User: A phenylalanine sits in a loop at the binding site of my target, the DUF1415 domain-containing protein from Pseudomonadota.

The target is MPDSRRAEQQTRRWLEEFVVGLNLCPFAKPLLGSQQLRVAVCEDANDQPLQTFFLTELDRLQSTPETETATSLLVFTGALAGFDDYLAFLDHVQELVYQSGLEGVVQLASFHPNYQFEGEPQDAASHFSNRSPWPTIHLIREDMLERALADFPDPAGIPERNIATLDALGATELQARWEAIKR

The starting minibinder is MISLRDLKRRARRFFFLNFRVPFEDFLEVIFSGDEDEVEEFERKLDRREVRYLRRFRRLYEEYLESR

Modelled complex:
Amino acid sequence: MPDSRRAEQQTRRWLEEFVVGLNLCPFAKPLLGSQQLRVAVCEDANDQPLQTFFLTELDRLQSTPETETATSLLVFTGALAGFDDYLAFLDHVQELVYQSGLEGVVQLASFHPNYQFEGEPQDAASHFSNRSPWPTIHLIREDMLERALADFPDPAGIPERNIATLDALGATELQARWEAIKR
Amino acid sequence: MISLRDLKRRARRFFFLNFRVPFEDFLEVIFSGDEDEVEEFERKLDRREVRYLRRFRRLYEEYLESR
Repeated sequence: MPDSRRAEQQTRRWLEEFVVGLNLCPFAKPLLGSQQLRVAVCEDANDQPLQTFFLTELDRLQSTPETETATSLLVFTGALAGFDDYLAFLDHVQELVYQSGLEGVVQLASFHPNYQFEGEPQDAASHFSNRSPWPTIHLIREDMLERALADFPDPAGIPERNIATLDALGATELQARWEAIKR
Repeated sequence: MISLRDLKRRARRFFFLNFRVPFEDFLEVIFSGDEDEVEEFERKLDRREVRYLRRFRRLYEEYLESR
């Protein structure tokens, strides 16, 4: 199986088993298995191709109707394996969103195999809310998010409920599930 | 030209996906003129959260300058 196709399948399985299966993101369930969820894989290792890939996918989302592509996951298989490198790239592309005039139009969400929330213990189970199988940047339409929030009864409580859900399973169980996806 | 209404709406959208702290505390710190209070609040945040908080505070400063 081509590396990019395998990475996409692993990412979609992670969405099903973690994000939707543990109810970590209330918007994900309707998109699971739909053609409106775009998963795009970048296999390049060098900074210039990574930036070009990001800008291309950002433009694609903005030039495509929501009914065709509701949201995009950008999956990086050839680079950004180090979490610090990933965070530096994320800071850089966030600045590109500002420079493109898309602040308030597109929001970025971050996922990484070694994701760690600062200020939490290294072994906290709550890190698994953002531990994707590959370095990933999620492009989110702000107006879609606005509509979802209007219908959601207690959005302020979502982070706490996610932490409680993940703590109840525990880091050992979550790691085993994560490793099964990578296999 | 961001309005205060738009600033609060953006802050709410960023909070929903990005923050691990109480939203009311986040919102109060966005409008705070007390730099010591802001620095103390930032110590509870991860790097991503600090970047977003500082962006929202800059947007609020721009709103105040444009009145």

How does the binder meet that ring?

Expert: Its Arg20 rests against the ring, the target's Phe117, while its first and fourth helices cover most of the remaining site. All structures and binding effects here are computed, not measured, and may be mistaken.

User: The first trial mutates the binder's Arg10 to Thr and Leu59 to His. Arg10 touches the target's Gly104 and forms a salt bridge with Glu103, which Leu59 only grazes. Which way does predicted affinity move?

Expert: Downward, and no reliable binding arrangement emerges. Threonine cannot replace the salt bridge, though either mutation could be responsible.

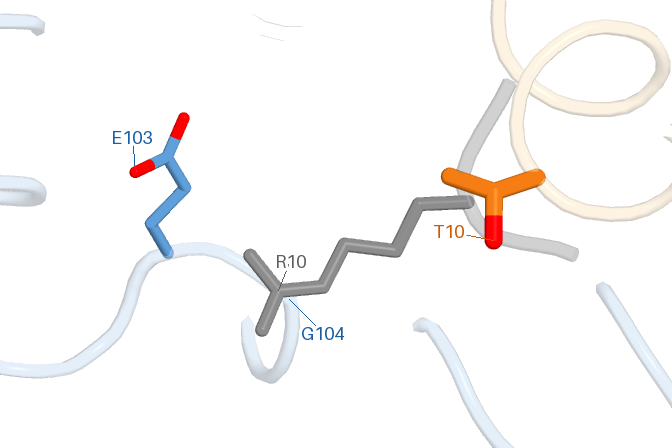
Arg10 to Thr beside Glu103 and Gly104, with the old side chain gray, the new one orange and target residues blue. Dashes in these pictures mark polar contacts in a single prediction; the text goes by what most predictions agree on, which may be fewer bonds.

User: Next is Phe16 to Leu. This helix 1 ring lies against the target's Phe27, Leu145, Leu149, Pro155 and Ile158. Is the variant predicted to bind worse than the starting design?

Expert: Yes, worse, and its placement is uncertain. Leucine is also hydrophobic, so perhaps shape matters on this patch.

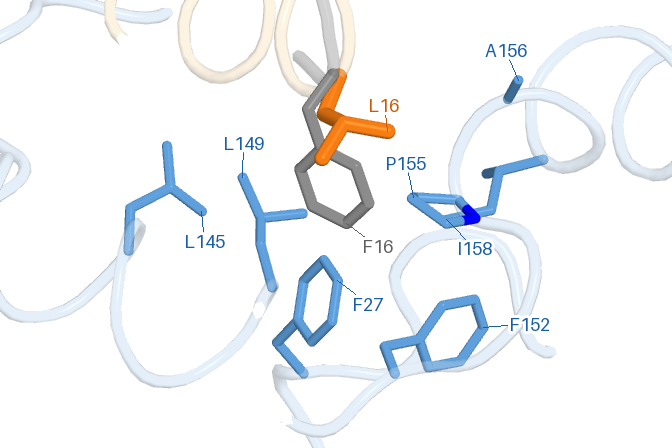
Phe16 to Leu among the target's Phe27, Leu145, Leu149, Pro155 and Ile158.

User: Now take Arg13 to Asn, Arg20 to Leu and Leu59 to Asp. Arg13 pairs with the target's Glu142 and Glu146, Arg20 touches Phe117 and Ile163, and Leu59 skims Glu103. Do these reduce modelled affinity?

Expert: Yes, they reduce it, leaving no trustworthy model of the complex. Removing two positive charges and adding a negative one plausibly suits this acidic surface poorly, but the effects cannot be separated.

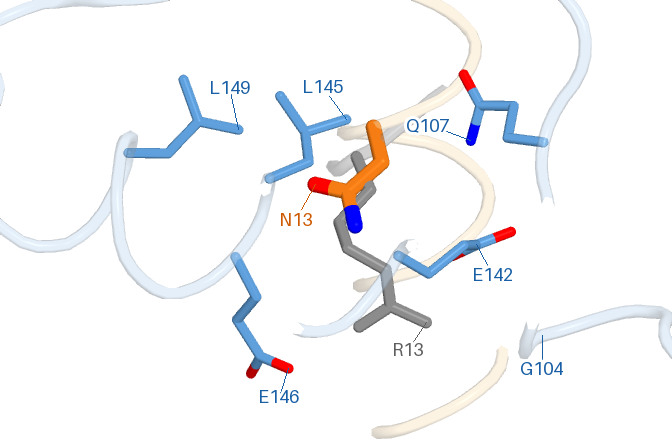
Arg13 to Asn near the target's Glu142, Leu145, Glu146 and Leu149.

User: I'm curious whether Phe16 to Asp, on that same hydrophobic patch, leaves the target more firmly bound in the prediction.

Expert: No, less firmly, with no dependable fit. Burying a carboxylate among nonpolar side chains is probably costly.

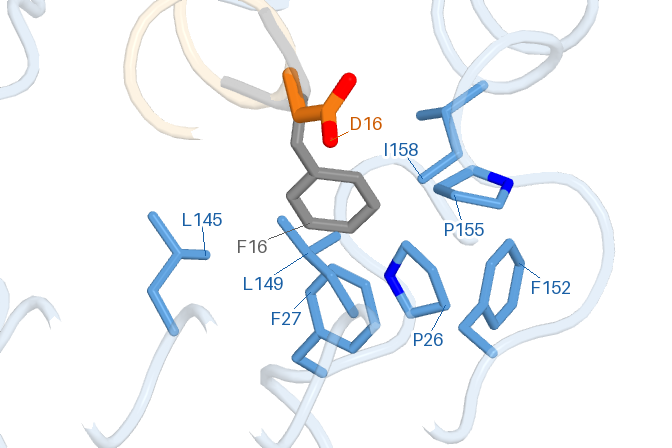
Phe16 to Asp near the target's Phe27, Leu145, Leu149 and Ile158.

User: Predict the shift for Arg20 to Leu with Arg48 to Tyr. Arg20 leans on Phe117, and Arg48, in helix 4, hydrogen-bonds to the target's Ser110 and Tyr115.

Expert: Downward; affinity likely drops. The binder's position is too uncertain to read new contacts, so neither mutation can be singled out.

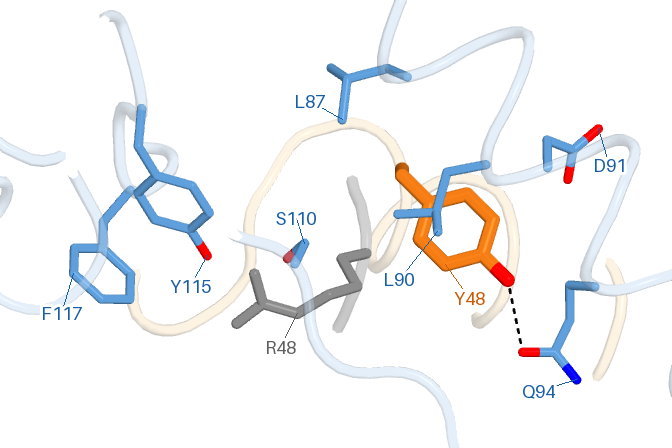
Arg48 to Tyr near the target's Leu90, Gln94, Ser110 and Tyr115.

User: What about Arg20 to Gly with Leu59 to Ile? The first touches the target's Phe117 and Ile163, and the second hardly reaches Glu103. Is predicted binding worse?

Expert: Yes, worse, without a convincing docked structure. Glycine has no side chain to lay against Phe117, which may contribute. The starting design remains the current lead.

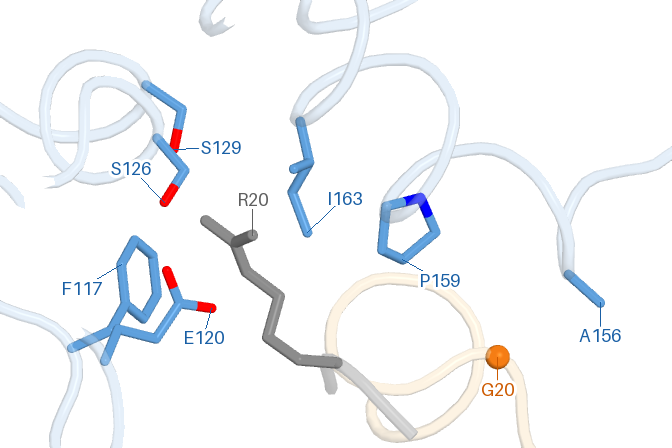
Arg20 to Gly near the target's Phe117 and Ile163, with the variant laid onto the earlier design's pose.

User: Does Phe16 to Val reduce predicted affinity? It replaces the ring lying between the target's Phe27, Leu145, Leu149, Pro155 and Ile158.

Expert: No, it raises it, and this becomes the current lead. Val16 keeps only Leu149 and Pro155. Elsewhere, the binder's Arg47 reaches Leu87 and its Leu17 leaves Ile140. Given leucine's result, a compact side chain branching near the backbone may seat the helix better.

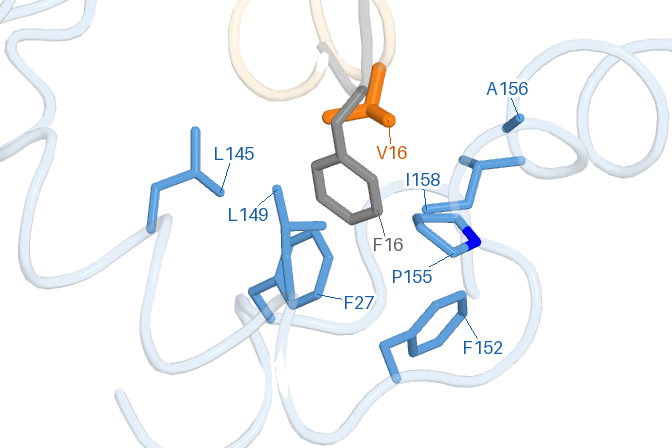
Phe16 to Val beside the target's Leu149, Pro155 and Ile158.

User: The binder's Phe15 touches the target's Ala156. With Phe15 to His, is the target expected to be held more firmly?

Expert: Yes, more firmly, so His15 is carried forward. It still touches Ala156, while the binder's Arg47 loses Leu87. These contacts don't explain the gain.

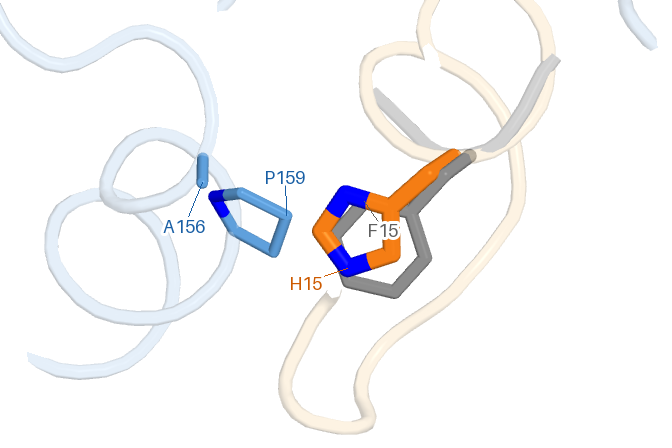
Phe15 to His beside the target's Ala156 and Pro159.

User: Consider Asp46 to Asn with Arg48 to Phe. In the current lead, the loop residue Asp46 touches the target's Glu118, and Arg48 lies on Leu90 and hydrogen-bonds to Tyr115. Which way does affinity go?

Expert: Upward; it likely rises, and both mutations stay. Asn46 meets Leu87, and Phe48 covers Leu90 and Gln94. The binder's His15 adds Pro159 and Leu17 adds Gln107 and Ile140, though Asn18 loses its bond to Gln107. Removing an acid beside Glu118 and putting a ring on Leu90 could both help.

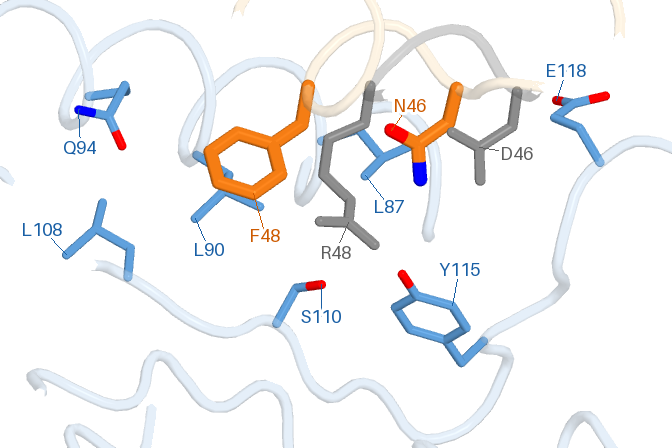
Arg48 to Phe and Asp46 to Asn near the target's Leu87, Leu90, Gln94 and Glu118.

User: Next come Arg20 to Gln, Phe48 to Tyr and Glu49 to Tyr. Arg20 now touches the target's Phe117 and Ile163 and hydrogen-bonds to Ser129 and the Ser126 backbone. Phe48 covers Leu90 and Gln94, and Glu49 brushes Tyr115 and Phe117. Is this predicted to bind worse than the current lead?

Expert: Yes, worse. Gln20 retains only Phe117. Tyr48 keeps Leu90 and bonds to the Leu108 backbone but loses Gln94, while Tyr49 bonds to Tyr115. The losses at position 20 may outweigh the new bonds, though no mutation is tested alone.

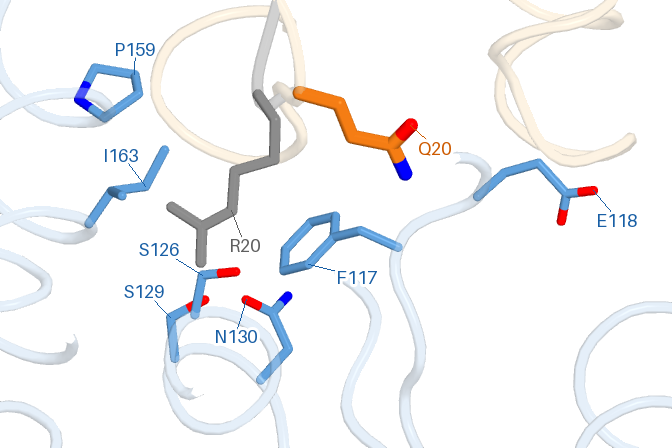
Arg20 to Gln near the target's Phe117, Ser126, Ser129 and Ile163.

User: Val16 currently touches the target's Leu149, Pro155 and Ile158. Does Val16 to Ile reduce computed affinity?

Expert: No, it leaves it about as is, so valine stays. Ile16 touches Leu149 and Pro155. Both residues branch at the beta carbon, which may be why they behave alike.

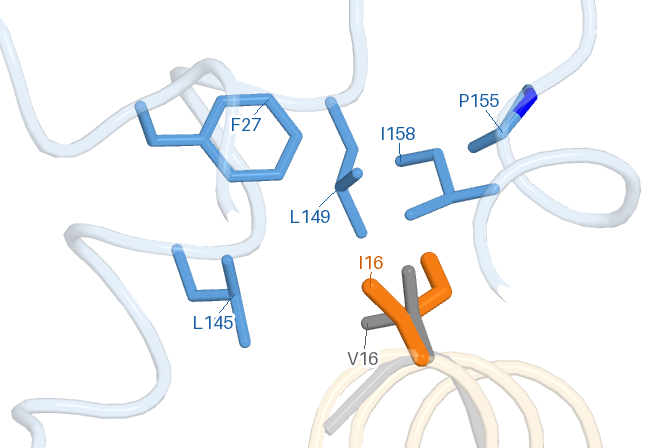
Val16 to Ile beside the target's Leu149, Pro155 and Ile158.

User: I wonder whether Phe48 to Lys, replacing the ring on the target's Leu90 and Gln94, gives a firmer predicted hold.

Expert: No, a much weaker one. Lys48 keeps Leu90 and bonds to Ser110 but loses Gln94. Across the interface, the binder's Arg12 loses its salt bridge to Glu146, and His15 leaves Ala156 and Pro159. A flexible, charged chain apparently substitutes poorly for a broad nonpolar face.

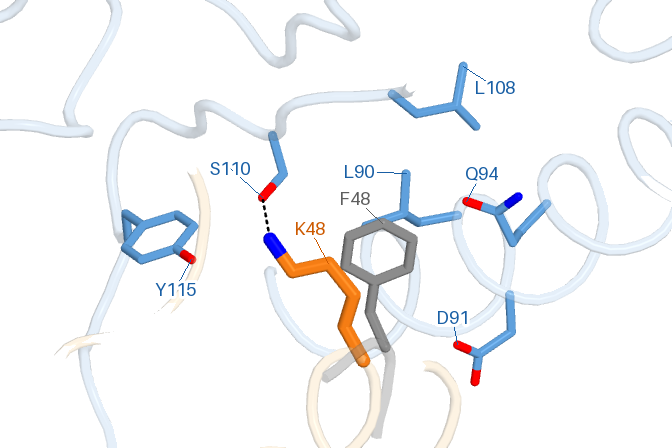
Phe48 to Lys near the target's Leu90, Gln94 and Ser110.

User: Predict the direction for Asn18 to Tyr with Arg55 to His. Asn18 lightly touches the target's Leu108, Ala109, Ser110 and Phe117. Arg55 lies on Tyr98 and forms a salt bridge with Glu103.

Expert: Sharply downward; affinity likely drops a long way. Tyr18 presses on the strand from Leu108 to Ser110 and bonds to its backbone. His55 keeps Tyr98 but trades the salt bridge for a hydrogen bond. The binder's His15 and Phe23 both lose Ala156. The bulkier tyrosine may displace the binder, or the lost charge may matter more.

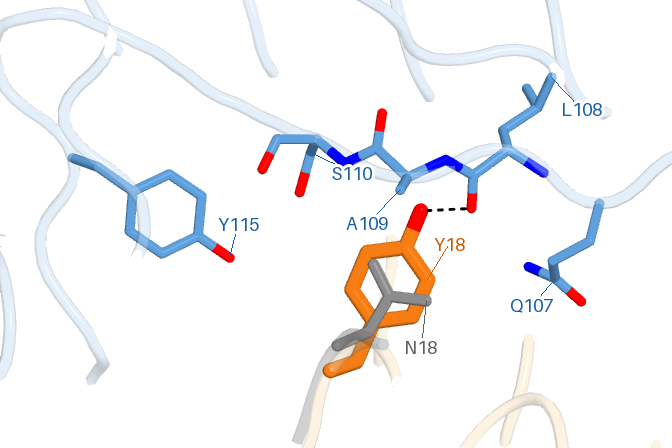
Asn18 to Tyr against the target's Leu108, Ala109 and Ser110.

User: Try Phe19 to Leu with Arg20 to His. Phe19 grazes the target's Pro159, while Arg20 contacts Phe117, Ser126, Ser129 and Ile163. Is predicted binding worse?

Expert: No, it's better, and this is the new current lead. Leu19 still only grazes Pro159. His20 keeps all those partners and gains a hydrogen bond to Glu120, though the one to the Ser126 backbone goes. A polar ring seems suited to this mixed surface, but Leu19 may share the credit.

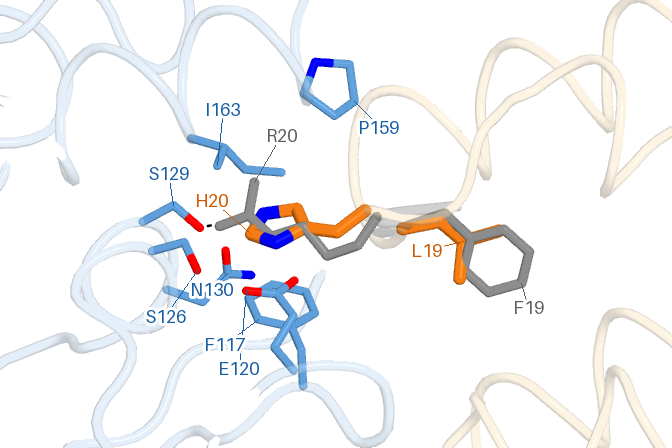
Arg20 to His and Phe19 to Leu near the target's Phe117, Glu120, Ser129 and Pro159.

User: Now take Val16 to Ile, Tyr52 to Val and Glu61 to Arg. Val16 touches the target's Leu149 and Ile158, Tyr52 hydrogen-bonds to Gln94 and Gln107, and Glu61 has no lasting partner. Do these reduce expected affinity?

Expert: No, they raise it, and all are kept. Ile16 adds Pro155, Val52 touches Gln94 without the hydrogen bonds, and Arg61 remains unpaired. The binder's Arg47 gains a salt bridge to Asp91, Arg51 bonds to that residue's backbone, and Phe48 reaches Leu108. The smaller valine may let helix 4 settle closer, but its share is unknown.

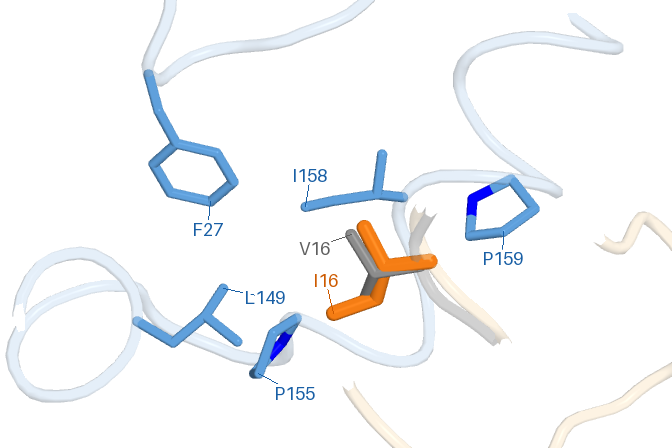
Val16 to Ile beside the target's Leu149, Pro155 and Ile158.

User: Which design is best overall?

Expert: That last one, predicted to bind far better than the start, with a confidently modelled interface. It carries His15, Ile16, Leu19, His20, Asn46, Phe48, Val52 and Arg61.

Its sequence is MISLRDLKRRARRFHILNLHVPFEDFLEVIFSGDEDEVEEFERKLNRFEVRVLRRFRRLYREYLESR

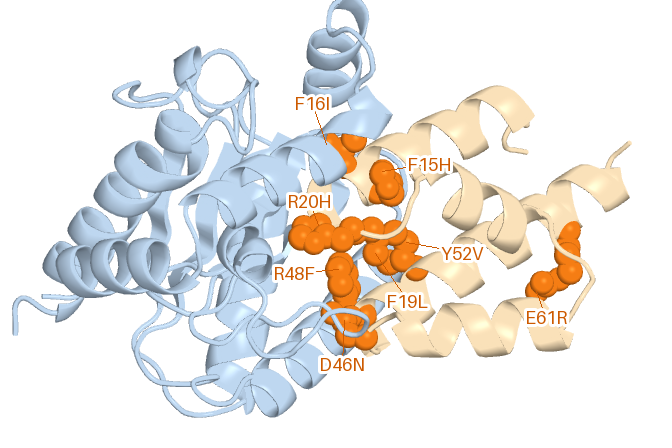
The final complex, with the target pale blue, the binder pale orange and side chains that differ from the start as orange spheres.

User: What does this target want from a binder?

Expert: The predictions favor arginines facing its acids: binder positions 9, 12 and 13 at Glu146 or Glu142, 10 and 55 at Glu103, and 47 and 51 at Asp91 or Glu95. Between them, they favor valine or isoleucine at 16 against Leu149, phenylalanine at 48 against Leu90, and histidine at 15 beside Ala156. The best model also has a small polar Asn18 bonding to the strand, and His20 lying on Phe117 while bonding to Glu120 and Ser129.

They argue against leucine or aspartate at 16 and lysine at 48. More tentatively, since these mutations come in groups, they discourage tyrosine at 18 or 48, leucine, glycine or glutamine at 20, and giving up the arginines at 10, 13 or 55.